Designing a Minibinder for Ribonuclease H

The target is ribonuclease H from Alphaproteobacteria.

Target sequence: MEEYVIYTDGACLGNPGPGGWAAVIIQRGTNEKIISGREADSTNNKMELLAVIKALESFEQKGKRVTVYTDSTYVYKGITAWIESWMKNKWRNSSGGAVKNKEMWVRLHGIAAAHTVRWLWVKAHNGDHYNEIVDRVARKEAASFTNCEPE

Starting binder sequence: SKKELKKELKELLVELERLEDELQEIQMEYFKKQDDPDGGDGPPDPELEKKFYETFDQIRRVMFEIMALKKELQ

A model of the two together, with the target as the first chain:
Amino acid sequence: MEEYVIYTDGACLGNPGPGGWAAVIIQRGTNEKIISGREADSTNNKMELLAVIKALESFEQKGKRVTVYTDSTYVYKGITAWIESWMKNKWRNSSGGAVKNKEMWVRLHGIAAAHTVRWLWVKAHNGDHYNEIVDRVARKEAASFTNCEPE
Amino acid sequence: SKKELKKELKELLVELERLEDELQEIQMEYFKKQDDPDGGDGPPDPELEKKFYETFDQIRRVMFEIMALKKELQ
Repeated sequence: MEEYVIYTDGACLGNPGPGGWAAVIIQRGTNEKIISGREADSTNNKMELLAVIKALESFEQKGKRVTVYTDSTYVYKGITAWIESWMKNKWRNSSGGAVKNKEMWVRLHGIAAAHTVRWLWVKAHNGDHYNEIVDRVARKEAASFTNCEPE
Repeated sequence: SKKELKKELKELLVELERLEDELQEIQMEYFKKQDDPDGGDGPPDPELEKKFYETFDQIRRVMFEIMALKKELQ
């Protein structure tokens, strides 16, 4: 079984505002690649989710063994704990309101099920090499909407 | 030799997987407060937080060594 490690991060300038996401995808012992993107009107939580979704969707084949590192407690708790309750409760939160980002959660749950995924949380800005890379790339993607290149 | 470096890399990848399994167990315990209506991180359990930090610190050291070996194997 092929083994991969993914680091993800999302950033948003304002909440809502211009957003960026990034992922580093590492095939253990061999190759690394970086993917990233941006969204003009987003939120931090949407970008954190999108980073993981895009990374897992980037595999051409199913059945990968993947370890995903995120610094988002929203993503981590959502996929490891909250999603079971949400599905049982017809996607309503504990306050009775609609769960935000339901469509993205359904998309994440579906693509994660096509693989064997281990979810790990990392503390943001704690010196982790790959977490710092994805943080920097995601912020640069978000900042690209501000057009900060004076002459 | 490159053969010896590749053997060392393989051993480090095995150790990394072991540490990541251990971290997953620690984090599942650390974050298991999911019945709070507001959804919280929960208060840190000092013993679990210490285990988390120590295990993650070892993961970082192993990852750093793996990166150095990959660079040397280029």

All structures and binding effects described here are predicted by computation rather than measured in a laboratory.

The first variant changes the binder's second helix with Y53D. Tyr53 has no contacts we can assign, because the starting design has no reliable placement on the target. The predicted outcome for binding is an improvement. Asp53 forms a salt bridge with the target's Lys123, and this charge pairing probably helps fix the binder's position. The variant becomes the parent sequence.

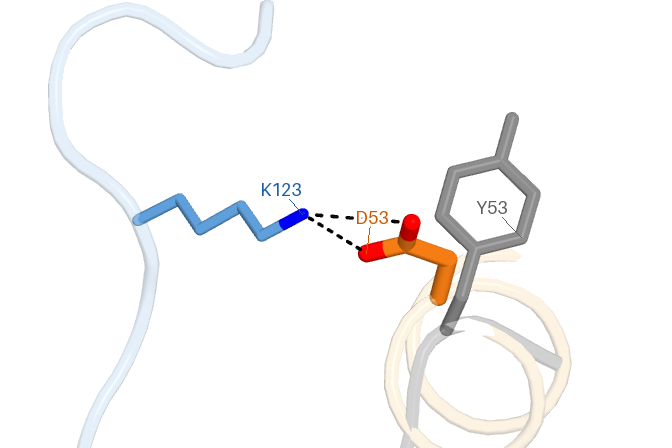
Y53D beside target Lys123, with the old side chain in gray, the new one in orange and target residues in blue. Dashes in these pictures mark polar contacts in a single prediction; only those that persist from model to model count as bonds in the text.

Next come Q24Y and R60I. The binder's Gln24, in the first helix, rests against target Arg118 and Leu120, while its Arg60, in the second, hydrogen bonds to the backbone of target Asn126. Predicted binding suffers. Tyr24 keeps the same neighbors, and Ile60 touches target Asp128 but cannot make the hydrogen bond. The binder's Gln27 also loses its packing on target Trp121. Either mutation could be responsible, and the parent sequence stays.

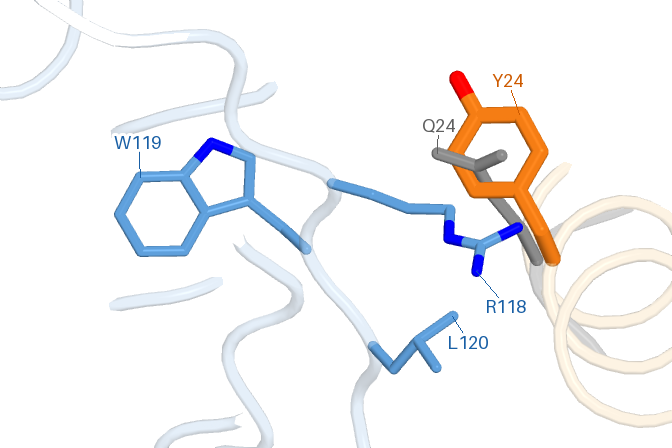
Q24Y with target Arg118, Trp119 and Leu120.

Now consider E20I, L23M and D38S. Glu20, in the first helix, hydrogen bonds to target Tyr69, pairs with Arg118 and touches Leu120. The binder's Leu23 also touches that leucine, and its loop residue Asp38 has no lasting contact. The prediction: essentially no change in binding. Ile20 packs against target Arg118 and Leu120, Met23 keeps the leucine contact, and Ser38 stays free. Packing may substitute for the lost polar bonds, as may a new hydrogen bond from binder Lys70 to the backbone of target Arg28. None of these mutations is kept.

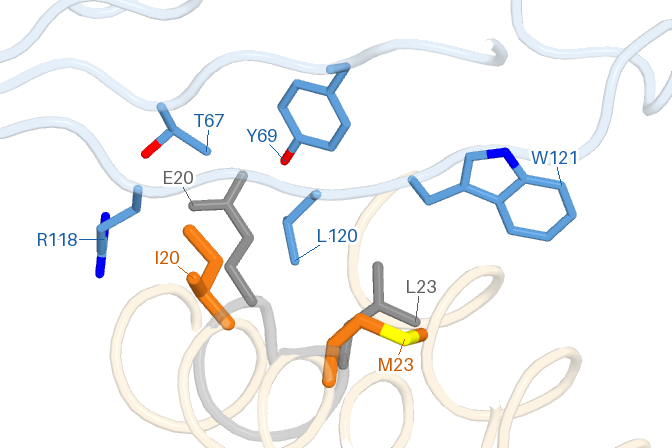
E20I and L23M near target Tyr69, Arg118, Leu120 and Trp121.

Q27F and F31M lie farther along the first helix. Gln27 packs against target Leu120 and Trp121 and hydrogen bonds to the tryptophan's backbone, while Phe31 lies against target Thr73, Tyr76, Lys77 and Trp121. In the model, this pair strongly disfavors binding, and the binder no longer has a dependable position. Losing the backbone hydrogen bond, the aromatic ring or both may explain this. The parent sequence is retained.

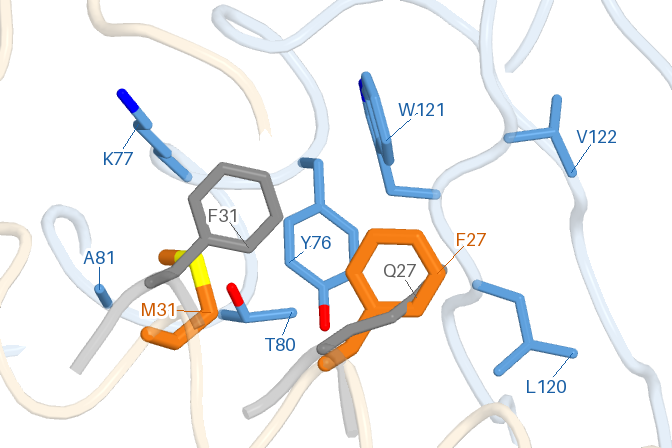
Q27F and F31M near target Tyr76, Lys77, Leu120 and Trp121.

E17D shortens an acidic side chain in the first helix. Glu17 forms a salt bridge with target Arg65 and sits near the like-charged Glu3. The computed effect is favorable for binding. Asp17 remains near target Glu3 but now pairs with Arg118, adding a hydrogen bond that involves the backbone. The shorter reach seems to suit this partner. E17D joins Y53D in the parent sequence.

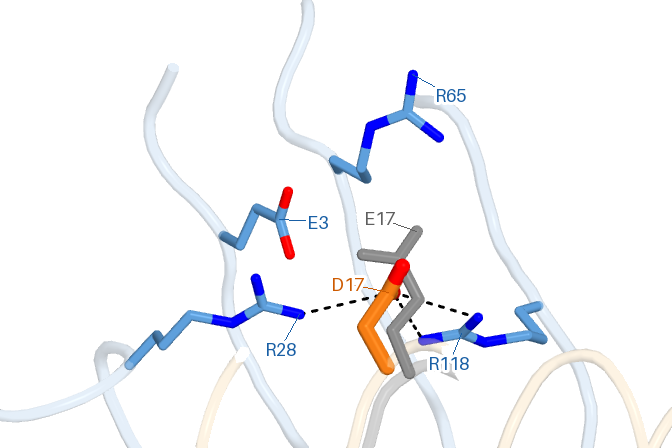
E17D with target Glu3, Arg28, Arg65 and Arg118.

Two changes are then made to the binder, E20A and D53Y. Glu20 bonds to and packs against target Tyr69 and Arg118 and touches Leu120, while Asp53 pairs with target Lys123. The predicted outcome is a steep decline, with no trustworthy docking arrangement. Restoring the starting tyrosine undoes an earlier gain and could be enough to explain this, so we learn little about alanine. Both mutations are dropped.

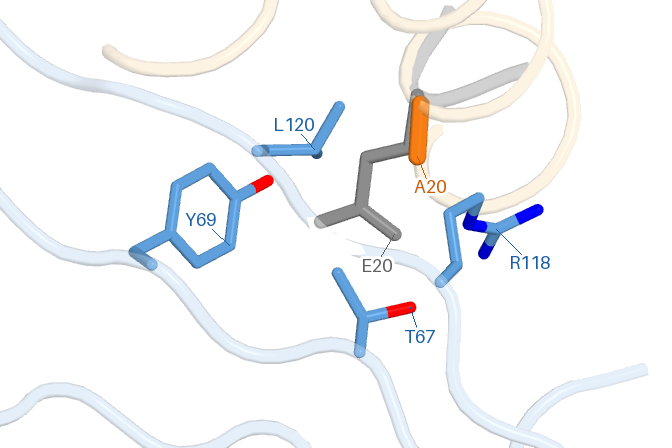
E20A with target Thr67, Tyr69, Arg118 and Leu120.

E20F on its own replaces the same glutamate, which lies against target Tyr69, Arg118 and Leu120. Predicted binding suffers greatly. Phe20 touches all three, plus target Val5 and Thr67, but the polar bonds disappear, as does the backbone hydrogen bond between binder Asp17 and target Arg118. Since the isoleucine variant manages without polar bonds at position 20, the ring's bulk is the likelier problem. Touching more residues does not guarantee a better fit, and Glu20 stays.

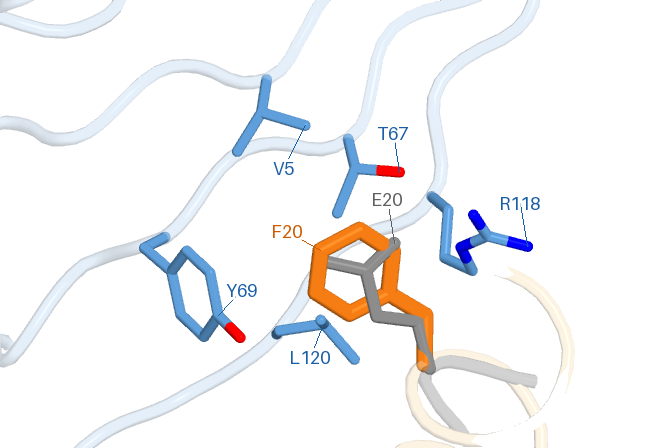
E20F with target Val5, Thr67, Tyr69, Arg118 and Leu120.

The next variant combines F31W, F52E and I59F. Phe31 sits against target Thr73, Tyr76, Lys77 and Trp121. In the binder's second helix, Phe52 packs against target Trp121 and Lys123, and Ile59 grazes target Tyr69. The prediction: a much worse binder. Trp31 keeps the same partners and Phe59 leans on the target's Tyr69, but Glu52 hardly reaches its Trp121. Binder Leu23 and Gln27 also lose their packing on target Leu120, and binder Glu49 loses its salt bridge to target Lys123. Removing the ring at 52 may matter, though the two enlarged side chains could also shift the helices. The variant is set aside.

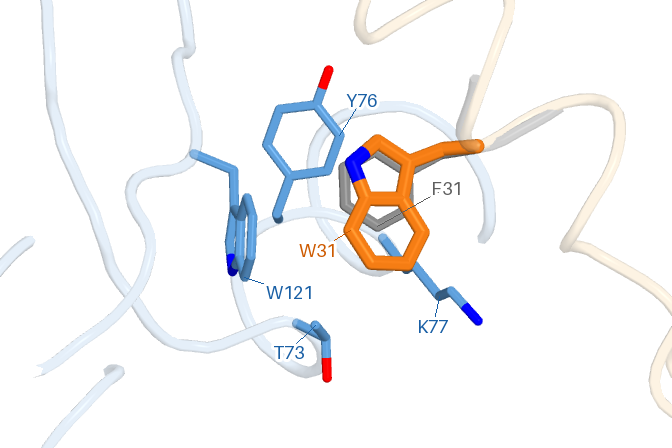
F31W with target Thr73, Tyr76, Lys77 and Trp121.

L23R replaces the first-helix leucine that rests on target Leu120. This mutation is predicted to strongly disfavor binding. Arg23 still touches that leucine and adds a hydrogen bond to the backbone of target Trp121, but binder Gln24 loses its own contact with the leucine. Given that the methionine variant is tolerated, the likely cost is placing a long, charged side chain against a nonpolar patch. Leu23 is retained.

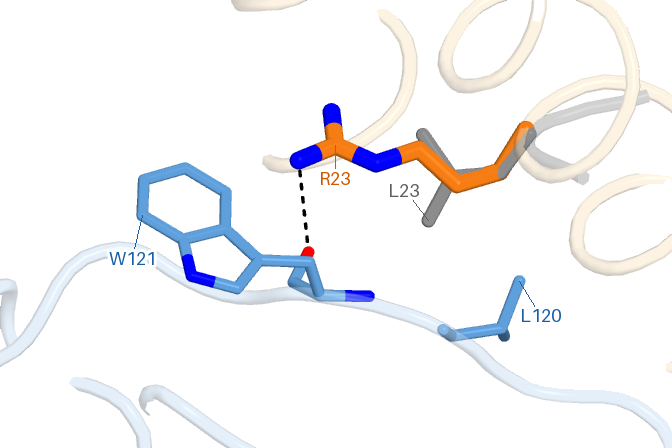
L23R with target Leu120 and Trp121.

E20Q removes the charge from the glutamate that bonds to target Tyr69 and Arg118 while preserving its shape. The computed effect is roughly neutral for binding. Gln20 keeps the packing and hydrogen bonds to target Thr67 as well as Tyr69, although the salt bridge and binder Asp17's backbone hydrogen bond are lost. Fit apparently matters more than charge here. The parent sequence is unchanged.

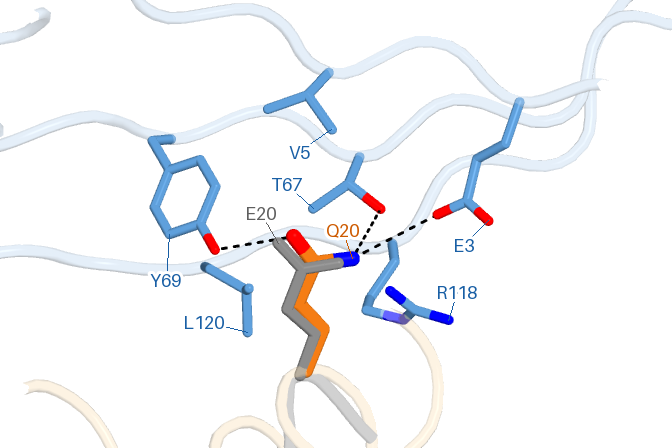
E20Q with target Thr67, Tyr69, Arg118 and Leu120.

Another pair of changes is E20G and F31L. Glu20 contacts target Tyr69, Arg118 and Leu120, and Phe31 contacts the target patch around Tyr76 and Trp121. The predicted outcome is a sharp decline, and the binder's placement becomes uncertain. Glycine removes the side chain and tends to destabilize helices, while leucine lacks the broad face of a ring. We cannot separate these possible causes, and neither mutation is kept.

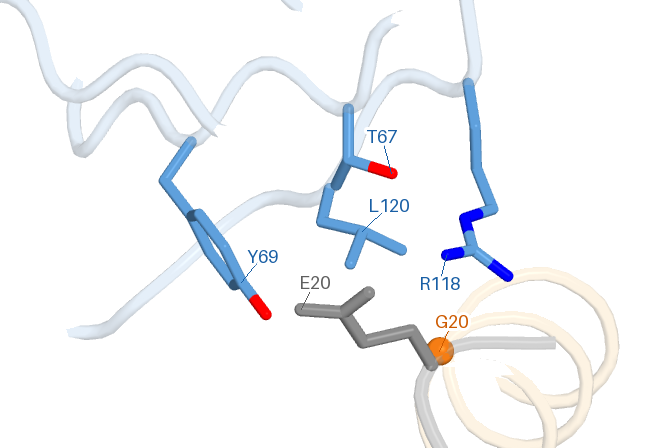
E20G with target Thr67, Tyr69, Arg118 and Leu120.

Q24D and Q27M replace two binder glutamines. Gln24 lies against target Arg118 and Leu120, and Gln27 packs on target Leu120 and Trp121 and bonds to the latter's backbone. Predicted binding suffers badly, with no credible arrangement of the complex. Aspartate offers less packing surface, and methionine cannot replace the amide's hydrogen bond. Both variants that alter Gln27 fare poorly, which suggests it matters, although neither isolates it. The glutamines stay.

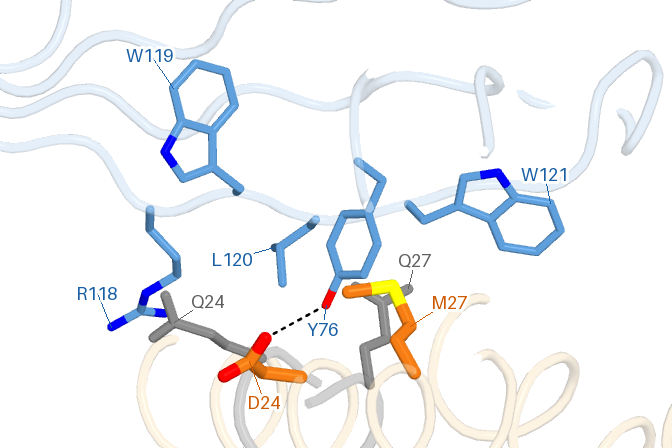
Q24D and Q27M near target Arg118, Leu120 and Trp121.

Now take E20L, F56Y and M63W. Glu20 sits against target Tyr69, Arg118 and Leu120. On the second helix, Phe56 touches target Val122 and Asp128, and Met63 touches target Tyr7. The prediction: a far worse binder, without a well-defined position on the target. The larger side chains at 56 and 63 may crowd the interface, but a contribution from Leu20 cannot be excluded. The parent sequence stands.

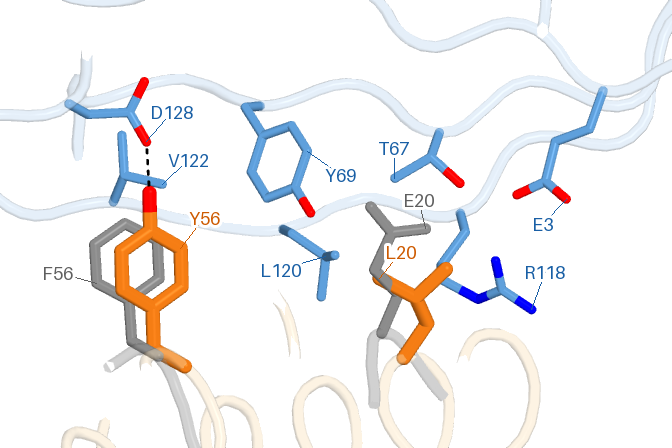
E20L and F56Y near target Tyr69, Arg118, Leu120, Val122 and Asp128.

L9M and M63T alter one residue in each helix. Leu9 just brushes target Gly29, and Met63 rests on target Tyr7. Together, the mutations are predicted to favor binding. Met9 packs against the target's Gly29, while Thr63 contacts its Tyr130 instead of Tyr7. A smaller residue at 63 may let the second helix settle more comfortably, although either mutation could supply the gain. Both enter the parent sequence.

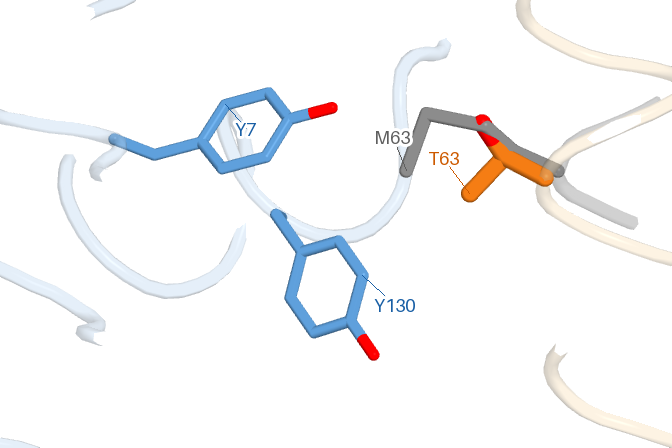
M63T with target Tyr7 and Tyr130.

The following variant carries M9L, P43K and F56A. Met9 touches target Gly29, Pro43 sits in the binder's loop without a stable contact, and Phe56 packs against target Val122 and Asp128. The computed effect is favorable for binding. Leu9 again only skims the target, and neither Lys43 nor Ala56 makes a lasting contact. Binder Arg60 trades its hydrogen bond to target Asn126 for packing on Gly127 and a salt bridge with Asp128. Binder Leu13 gains contact with target Gly29, while binder Asp35 loses a salt bridge to target Lys77. Removing the ring may give Arg60 room, but no single mutation can be credited. This becomes the parent sequence.

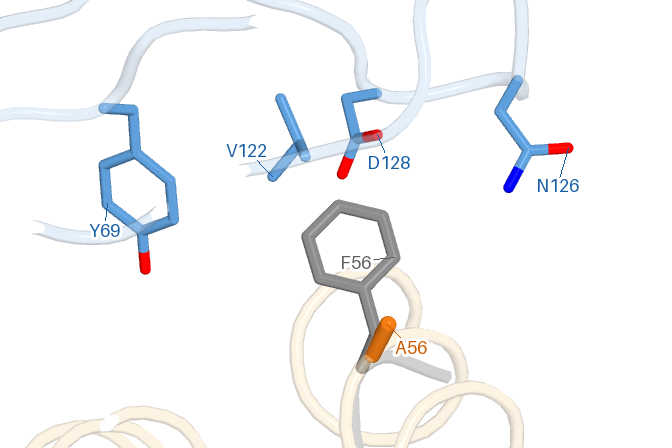
F56A with target Tyr69, Val122, Asn126 and Asp128.

E20Q is also tried alongside M67L. Glu20 now pairs with both target Arg28 and Arg118, besides contacting Tyr69 and Leu120. Met67, in the second helix, lies against target His129 and Tyr130. The predicted outcome for binding is little or no change. Gln20 keeps its packing and hydrogen bond without the salt bridges, and Leu67 touches only the histidine. This again suggests that charge at 20 is dispensable. Neither mutation is adopted.

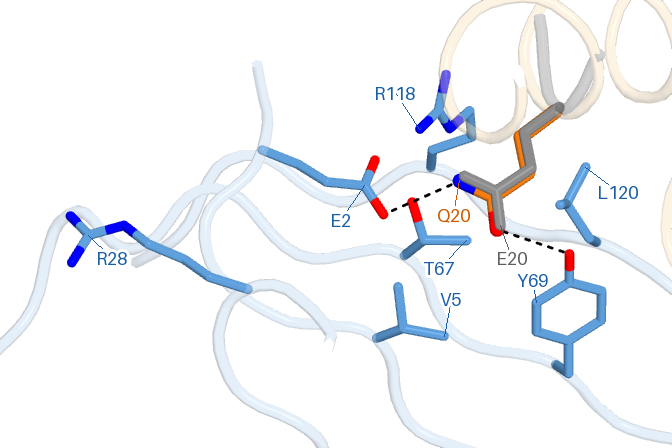
E20Q with target Arg28, Tyr69, Arg118 and Leu120.

The best design therefore differs from the start by E17D, P43K, Y53D, F56A and M63T. It is predicted to bind far better, and its modelled interface is well defined.

Final binder sequence: SKKELKKELKELLVELDRLEDELQEIQMEYFKKQDDPDGGDGKPDPELEKKFDETADQIRRVTFEIMALKKELQ

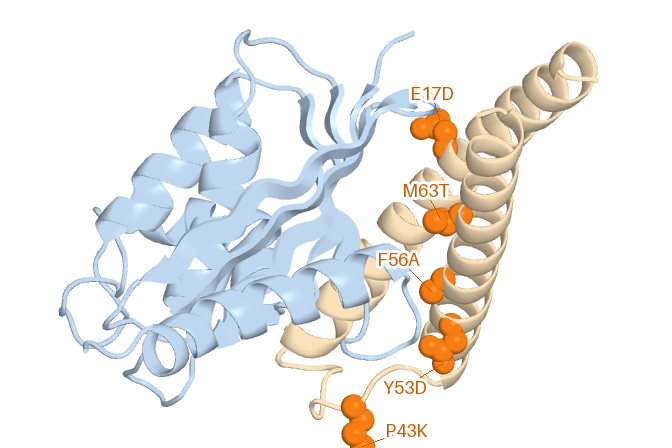
The final complex, with the target in pale blue, the binder in pale orange and side chains that differ from the start as orange spheres.

For this target, the predictions favor a first helix laid against the strand carrying Arg118, Leu120 and Trp121. On the binder, that means a short acid at 17, a medium-sized residue such as glutamate or glutamine at 20, and a nonpolar side chain at 23. They also support keeping Gln24, Gln27 with its backbone hydrogen bond, and Phe31 against the target's Tyr76 and Trp121, although these were only changed in combination.

On the second helix, the predictions favor an acid at 53 facing target Lys123. The best design also has Phe52 against target Trp121, Arg60 paired with target Asp128, and small residues at 56 and 63, though their individual contributions are less certain. The clearest things to avoid are a bulky ring at 20, arginine at 23 and tyrosine at 53.